# Designing a minibinder against a Planctomycetia acyl-CoA hydrolase

The target is an acyl-CoA hydrolase from Planctomycetia, possibly a single domain of it.

Target sequence: MSSPLTLSHRLVLPQDVNHHQTLYAGSLLKYALEAAYVTASQTVGPSANLVLRRVLNIECRRPVPLGTTVTIQGMPLYAARAYLVIGLVGEPWKTSRSVEEEAWLEGLMGFAQTDREGRPAPLPEDLVLGDPQELEVSDSMQKAWARILKRWKKLQTIR

Starting binder sequence: GRTIAEFDPAAFQAPDNPGRWTVTIDFRPPDPDGDEFIIIVTVRQDDIDVALAALQFALWVVDGDEDVDITITRSTEGDEVIFTAILRFRRR

In silico complex, binder last:
Amino acid sequence: MSSPLTLSHRLVLPQDVNHHQTLYAGSLLKYALEAAYVTASQTVGPSANLVLRRVLNIECRRPVPLGTTVTIQGMPLYAARAYLVIGLVGEPWKTSRSVEEEAWLEGLMGFAQTDREGRPAPLPEDLVLGDPQELEVSDSMQKAWARILKRWKKLQTIR
Amino acid sequence: GRTIAEFDPAAFQAPDNPGRWTVTIDFRPPDPDGDEFIIIVTVRQDDIDVALAALQFALWVVDGDEDVDITITRSTEGDEVIFTAILRFRRR
């Protein structure tokens, strides 16, 4: 089975933008959470009962204009007994008037698996993780995933 | 204690800086029988509107109507400005 990759699509609507007609930070964080949760839920399957435990890193790298359709790639990068880390990359966007060549979003989000009483519960034993190095994506997307993987591996060390 | 104030991200007055920013958030779980839990929000950018948006996001995630104490500080680490918000909730 190849590396799992979840795609989430959003249209940037007038209620999501500031007076400069670019995506608000709050809306960006909501888009990121939704993409990460969909990724995590698909990774865990029907037994998913996930709560957001940490935003390890969300980086806005480029503004996103009103009316843009954006795509966020999500990938499960790490699993412990009851904890799952999702990586996110926002693909370069384009509109009829302009093209962005770099990823606009990079993220790492950690979810806890819980039981009905909110206590830690085990993730499925057959859970499949992704490997960003196996992706066949554009050069800018490969660079974005490499930065995320490097950041995640750094966070895993003693610090 | 404080009640959670209703606010709308679109109501921010300061310019929405299109530059780069980063956010980290730690939703610390409460003690099993505790009446308090803590959320720590850290934003790396000299733009309080991003910090307020991250704060509002954290409040939205917990969907609580509990009393909350909010402390926001601005500090620097080298040339980098850091906003840190600490939210203390009761009755969780």

Every structure and binding outcome described here is computed, not measured.

## The binder's first strand and its surroundings

What happens when the starting design, our first template, receives I25V in its first strand and A54D in its first helix?

Prediction: The pair is very harmful, leaving no reliable bound pose. In the template, binder Ile25 packs against target Val55 and shares a backbone hydrogen bond with it, while binder Ala54 grazes target Leu29. Valine may fill the space less well, and aspartate may put a charge beside a hydrophobic surface.

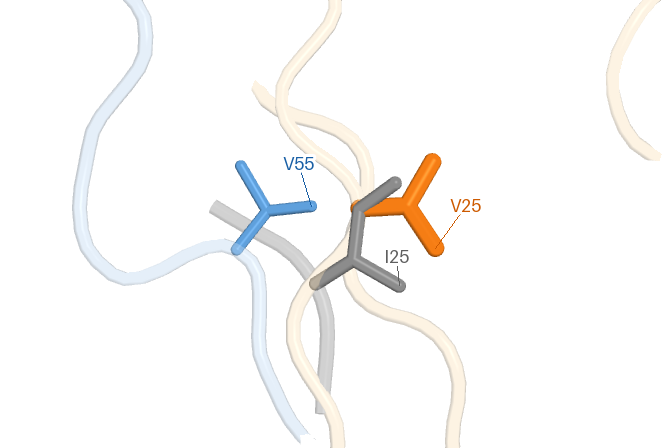
I25V, overlaid on the template's pose near target Val55, with the old side chain gray, the new one orange and target residues blue. The close-ups each come from a single predicted structure, whose polar contacts are dashed; the text follows the consensus of the predictions, so the two can differ.

And if the same strand substitution is joined by one in a loop, I25V/P29D?

Prediction: This candidate also falls far behind, with no dependable pose. Binder Pro29 only brushes target Arg53 in the template. The shared I25V is the natural suspect, suggesting that isoleucine's extra carbon matters, although it is never tried alone.

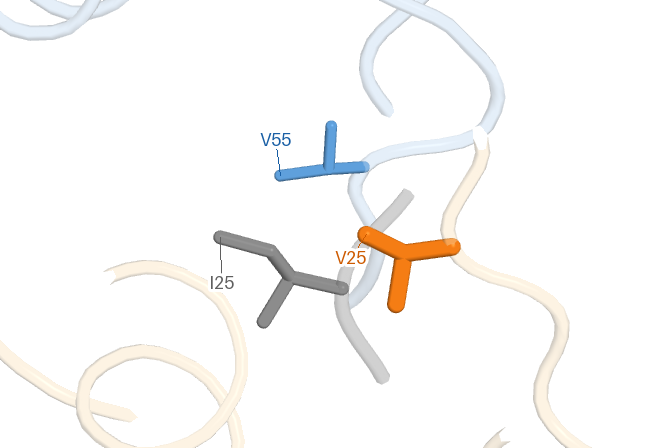
I25V beside target Val55.

How does N17E/T24D, changing a loop and the first strand, compare?

Prediction: It comes out ahead and becomes the template. Binder Thr24 rests on target Leu56, whereas Asp24 lies against target Asn57 and hydrogen-bonds to its backbone. Binder Val23 gains a backbone bond to that same asparagine, and binder Asp26 now packs on target Arg54. Neither residue at binder position 17 makes steady contact, so the likelier explanation is that the carboxylate of Asp24 helps fasten the two chains together.

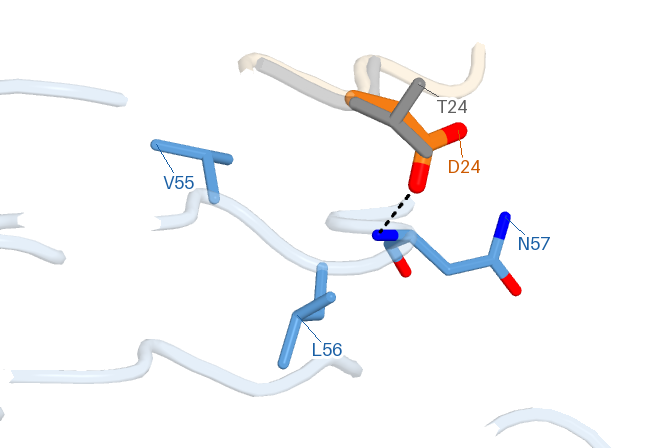
T24D with target Val55, Leu56 and Asn57.

What do two aromatic residues in this strand, T22W/D24Y, do?

Prediction: They weaken binding greatly, and no convincing pose remains. Binder Thr22 only skims target Asn57, Ile58 and Glu59 in the template. The rings may crowd this stretch, and tyrosine removes the carboxylate that bonds to target Asn57.

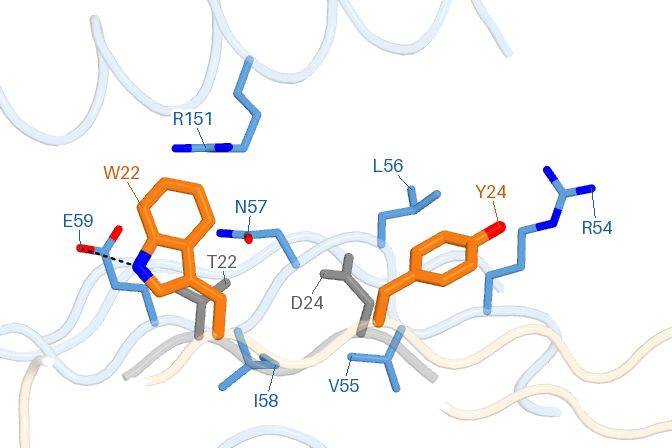
T22W/D24Y along target Arg54 to Glu59, with target Arg151 also drawn.

Where does D24T/D49G, restoring threonine and putting glycine in the helix, land?

Prediction: It scores below the template. Binder Thr24 returns to target Leu56, and the bonds from binder positions 23 and 24 to target Asn57 disappear. Binder position 49 has no steady contact either way. This supports a role for Asp24, though glycine could also loosen the helix.

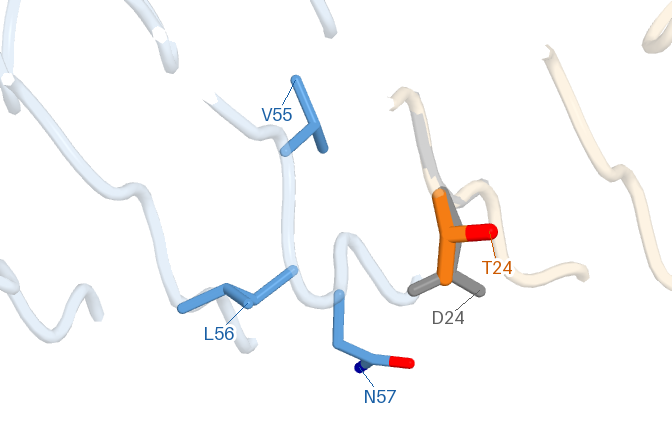
D24T with target Val55, Leu56 and Asn57.

## The binder's helix and the strand beside it

How does the helix respond to A53R/F57Y?

Prediction: The candidate drops far below the template and has no trustworthy pose. In the template, binder Ala53 sits against target Ala25, and binder Phe57 nestles among target Leu29, Lys30, Leu33 and Leu52. Arginine may be too long for the first spot, and tyrosine's hydroxyl may lack room or a partner in the largely hydrophobic second.

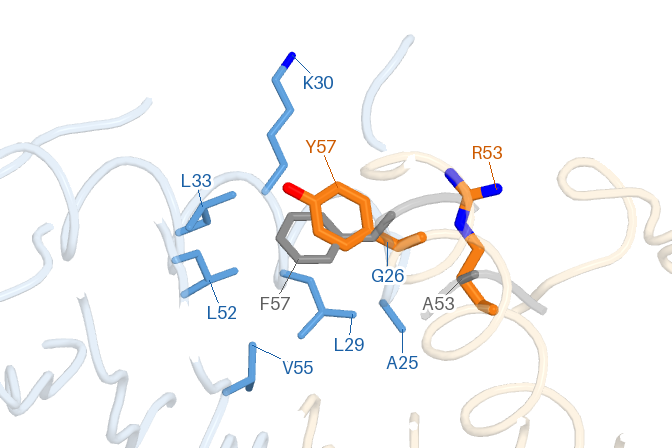
A53R/F57Y among target Ala25, Leu29, Lys30, Leu33 and Leu52.

What if the tyrosine is paired with a strand substitution, D26R/F57Y?

Prediction: This pair is very harmful too, with no pose settled. Binder Asp26 lies against target Arg54, so an arginine there would bring like charges together. That is one plausible cost, and the recurring tyrosine is another.

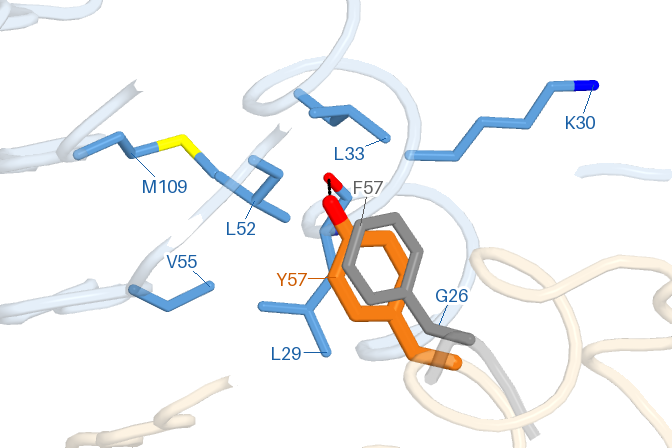
F57Y near target Leu29, Lys30, Leu33, Leu52 and Val55.

Is W21V/P29W, at the start of the strand and just past its end, an improvement?

Prediction: It comes out far behind, and the binder shifts position. Binder Trp21 packs against target Ala25, Leu28 and Cys60 and bonds to the cysteine's backbone, while Val21 merely grazes target Ile58 to Cys60. Binder Pro29 leans on target Arg53 in this template, but Trp29 finds no steady partner. Binder Arg20 also comes away from target Arg61. The large ring at 21 probably anchors its end of the strand, though both substitutions remove contacts.

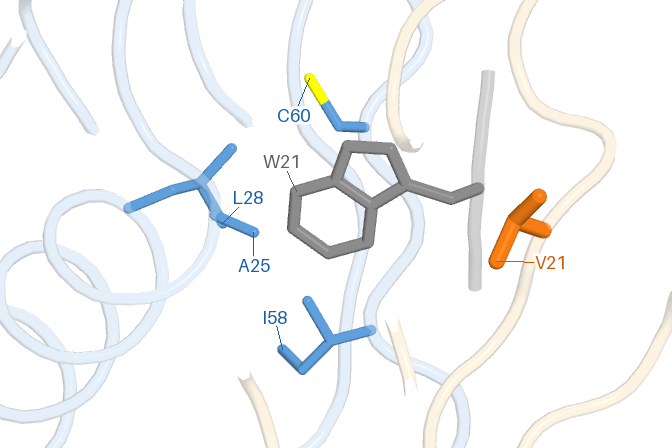
W21V with target Ala25, Leu28, Ile58 and Cys60.

What follows from D24T/W60D, in the strand and the helix?

Prediction: Binding weakens. Binder Thr24 again settles on target Leu56, and the bonds to target Asn57 are lost. Binder Trp60 covers target Lys30 and Leu33, whereas Asp60 hardly reaches the lysine despite its opposite charge. Binder Val50 gains contact with target Ala25, apparently too little to compensate. Since the other D24T candidate also falls behind, the tryptophan's share is unclear.

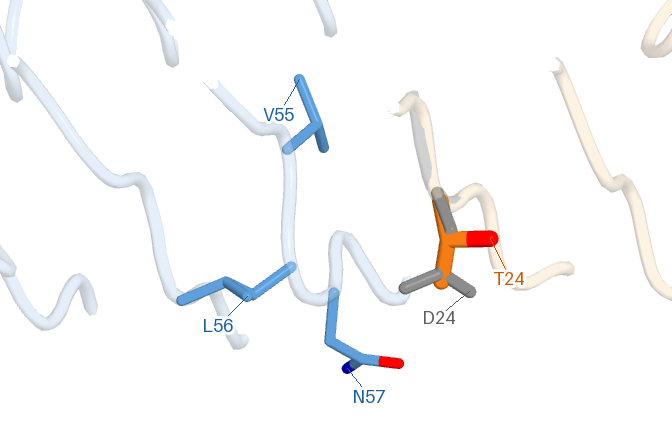
D24T beside target Val55, Leu56 and Asn57.

## Side chains on the strand and helix

How does the strand take T22L/F27Y?

Prediction: The candidate falls well short of the template, without a credible pose. In the template, binder Phe27 packs on target Leu52 and Arg53 and hydrogen-bonds to the arginine through its backbone. An added hydroxyl may fit poorly there, or leucine may suit the strand less well than the lightly engaged, beta-branched Thr22 of the binder.

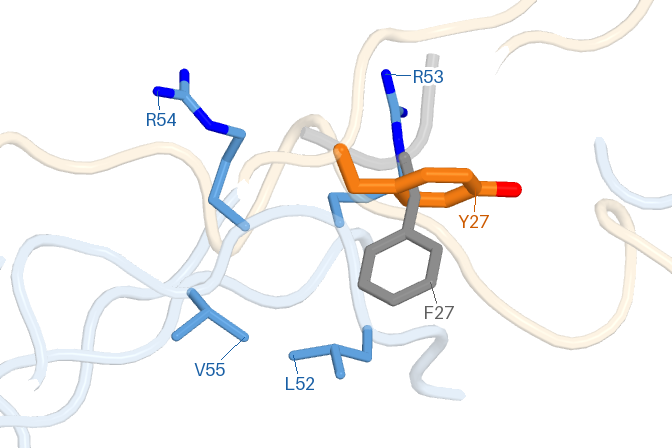
F27Y, overlaid on the template's pose, with target Leu52 to Val55.

What about Q13R/F27I, in a loop and the strand?

Prediction: These substitutions are harmful. Binder Ile27 keeps the packing on target Leu52 and Arg53 and the backbone pairing, and binder position 13 has no steady contact before or after. Further along, binder Ile25 gains a backbone bond to target Arg54, but binder Val23 and Asp24 lose theirs to target Asn57. The change of shape at 27 may subtly reseat the strand.

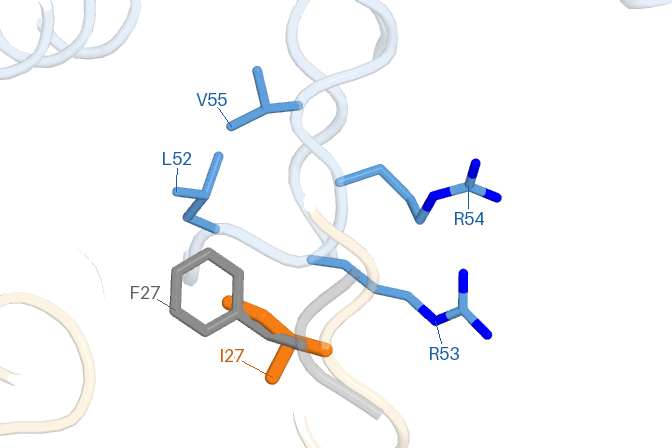
F27I with target Leu52 to Val55.

Does D24T/W60I, with a branched hydrophobic residue in the helix, move ahead or behind?

Prediction: It moves far behind, with no reliable pose. It removes both the binder's Asp24 carboxylate at target Asn57 and its Trp60 ring over target Lys30 and Leu33. The result is poorer than with D24T/W60D, so hydrophobicity alone seems insufficient at 60. The contacts do not explain the difference.

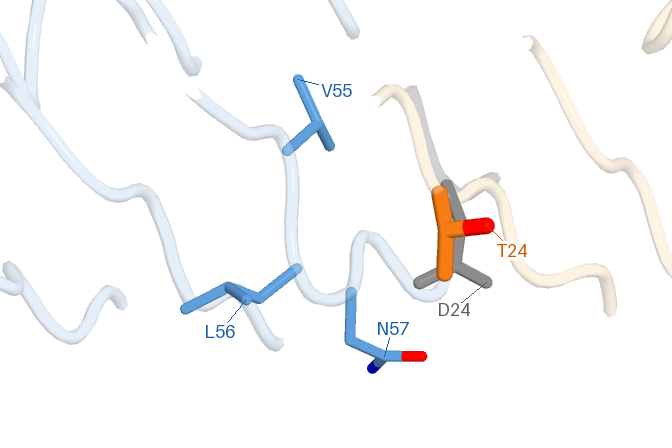
D24T near target Val55, Leu56 and Asn57.

What results from changing two phenylalanines, F27G/F57Y?

Prediction: Binding weakens sharply, and the pose becomes uncertain. In the template, both binder rings touch target Leu52. Glycine removes one and makes the strand more flexible, while tyrosine adds a polar group to the other. Every F57Y candidate so far lacks a dependable pose, which casts suspicion on the hydroxyl without isolating it.

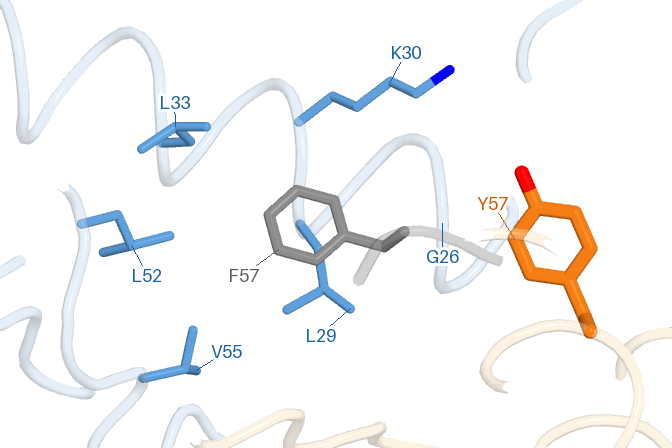
F57Y, overlaid on the template's pose, near target Leu29, Lys30, Leu33 and Leu52.

How does R20Y/V23F, where the loop enters the strand, fare?

Prediction: It scores far below the template, with no well-defined pose. Binder Arg20 forms a salt bridge with target Glu59 and packs on target Arg61, despite the positive charges of that residue and target Arg62. Tyrosine cannot supply the bridge. Binder Val23 pairs with the backbone of target Asn57 and Ile58, and a phenyl ring might push the chains apart.

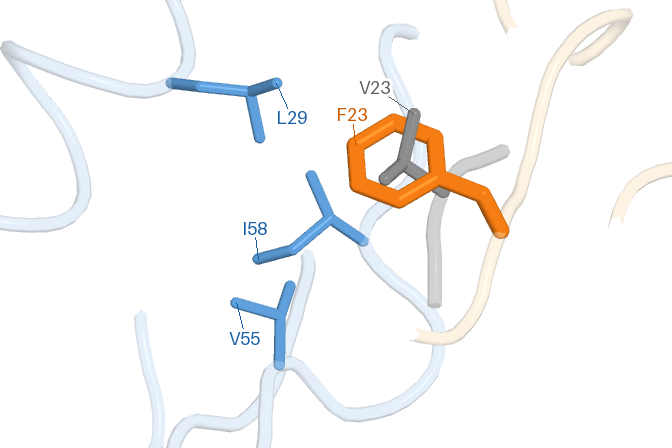
V23F with target Leu29, Val55 and Ile58.

## The binder's loops and strands

What is the effect of G19D in a loop with F83V in the fourth strand?

Prediction: G19D/F83V comes out far ahead and becomes the template. Binder Gly19 only brushes target Cys60, whereas Asp19 packs on target Pro63. Binder Glu17, carried forward from earlier, now lies against target Tyr24 and Ala25 and hydrogen-bonds to the alanine's backbone. Replacing glycine may steady the loop in a shape that fits. Binder position 83 has no steady target contact either way, but could act through the fold, so the credit belongs to the pair.

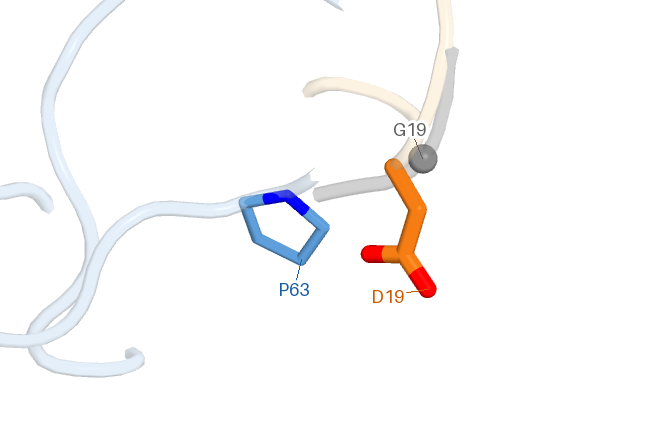
G19D beside target Pro63.

How does this template respond to F27I/D63G, in the strand and a loop?

Prediction: The candidate scores below it. Binder Ile27 again keeps its contacts with target Leu52 and Arg53, and binder position 63 makes no steady contact. Yet binder Thr22 loses its packing on target Asn57, and binder Val23 on target Leu29. Both F27I candidates lose contacts further along the strand, which suggests that phenylalanine seats it better.

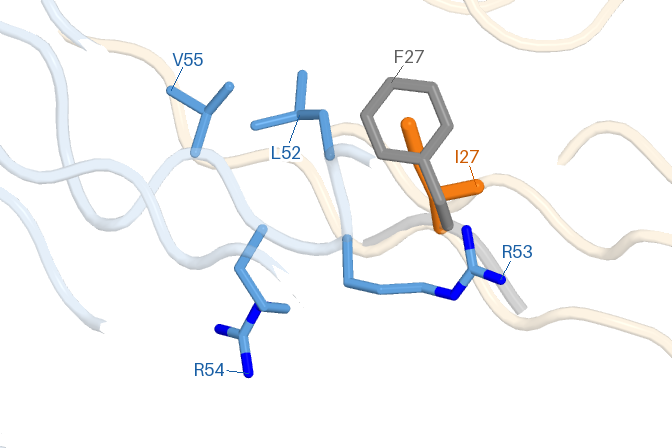
F27I alongside target Leu52 to Val55.

## What this target wants

The best design carries N17E/G19D/T24D/F83V. It is predicted to be far ahead of the start, with a confidently modelled interface.

Final binder sequence: GRTIAEFDPAAFQAPDEPDRWTVDIDFRPPDPDGDEFIIIVTVRQDDIDVALAALQFALWVVDGDEDVDITITRSTEGDEVIVTAILRFRRR

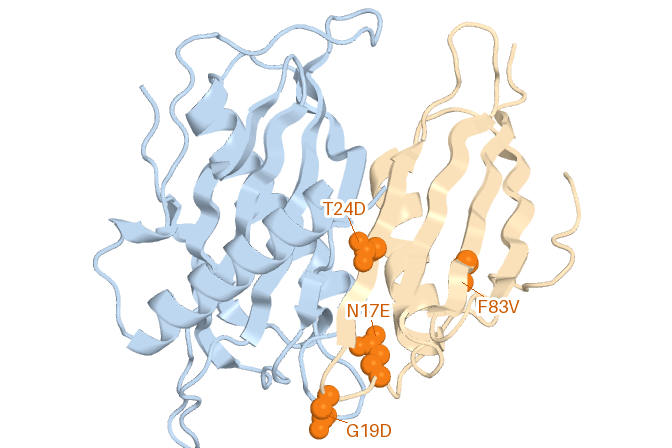
The whole final complex, with the target pale blue, the binder pale orange and side chains that differ from the start as orange spheres.

The predictions favor a binder strand that pairs, backbone to backbone, with the target from Arg53 to Cys60. Along it they favor a large ring at Trp21, compact residues at Thr22 and Val23, Asp24 to bond with target Asn57, full-length Ile25 against target Val55, and Phe27 on target Leu52 and Arg53. On the binder's helix, they favor a small residue at 53, with Phe57, Trp60 and Val61 covering the patch formed by target Leu29, Lys30, Leu33 and Leu52.

In the binder's loop, the favored arrangement has Glu17 at the backbone of target Ala25, Asp19 on target Pro63 and Arg20 bridging to target Glu59. The final model also has binder Asp16 hydrogen-bonding to target His19 and His20.

Because substitutions always come in pairs, individual preferences remain inferences. With that caution, the predictions favor avoiding hydroxyls on the binder's Phe27 and Phe57, smaller residues at 21, 25, 27 and 60, added bulk at 22 to 24, and positive charge opposite target Arg54.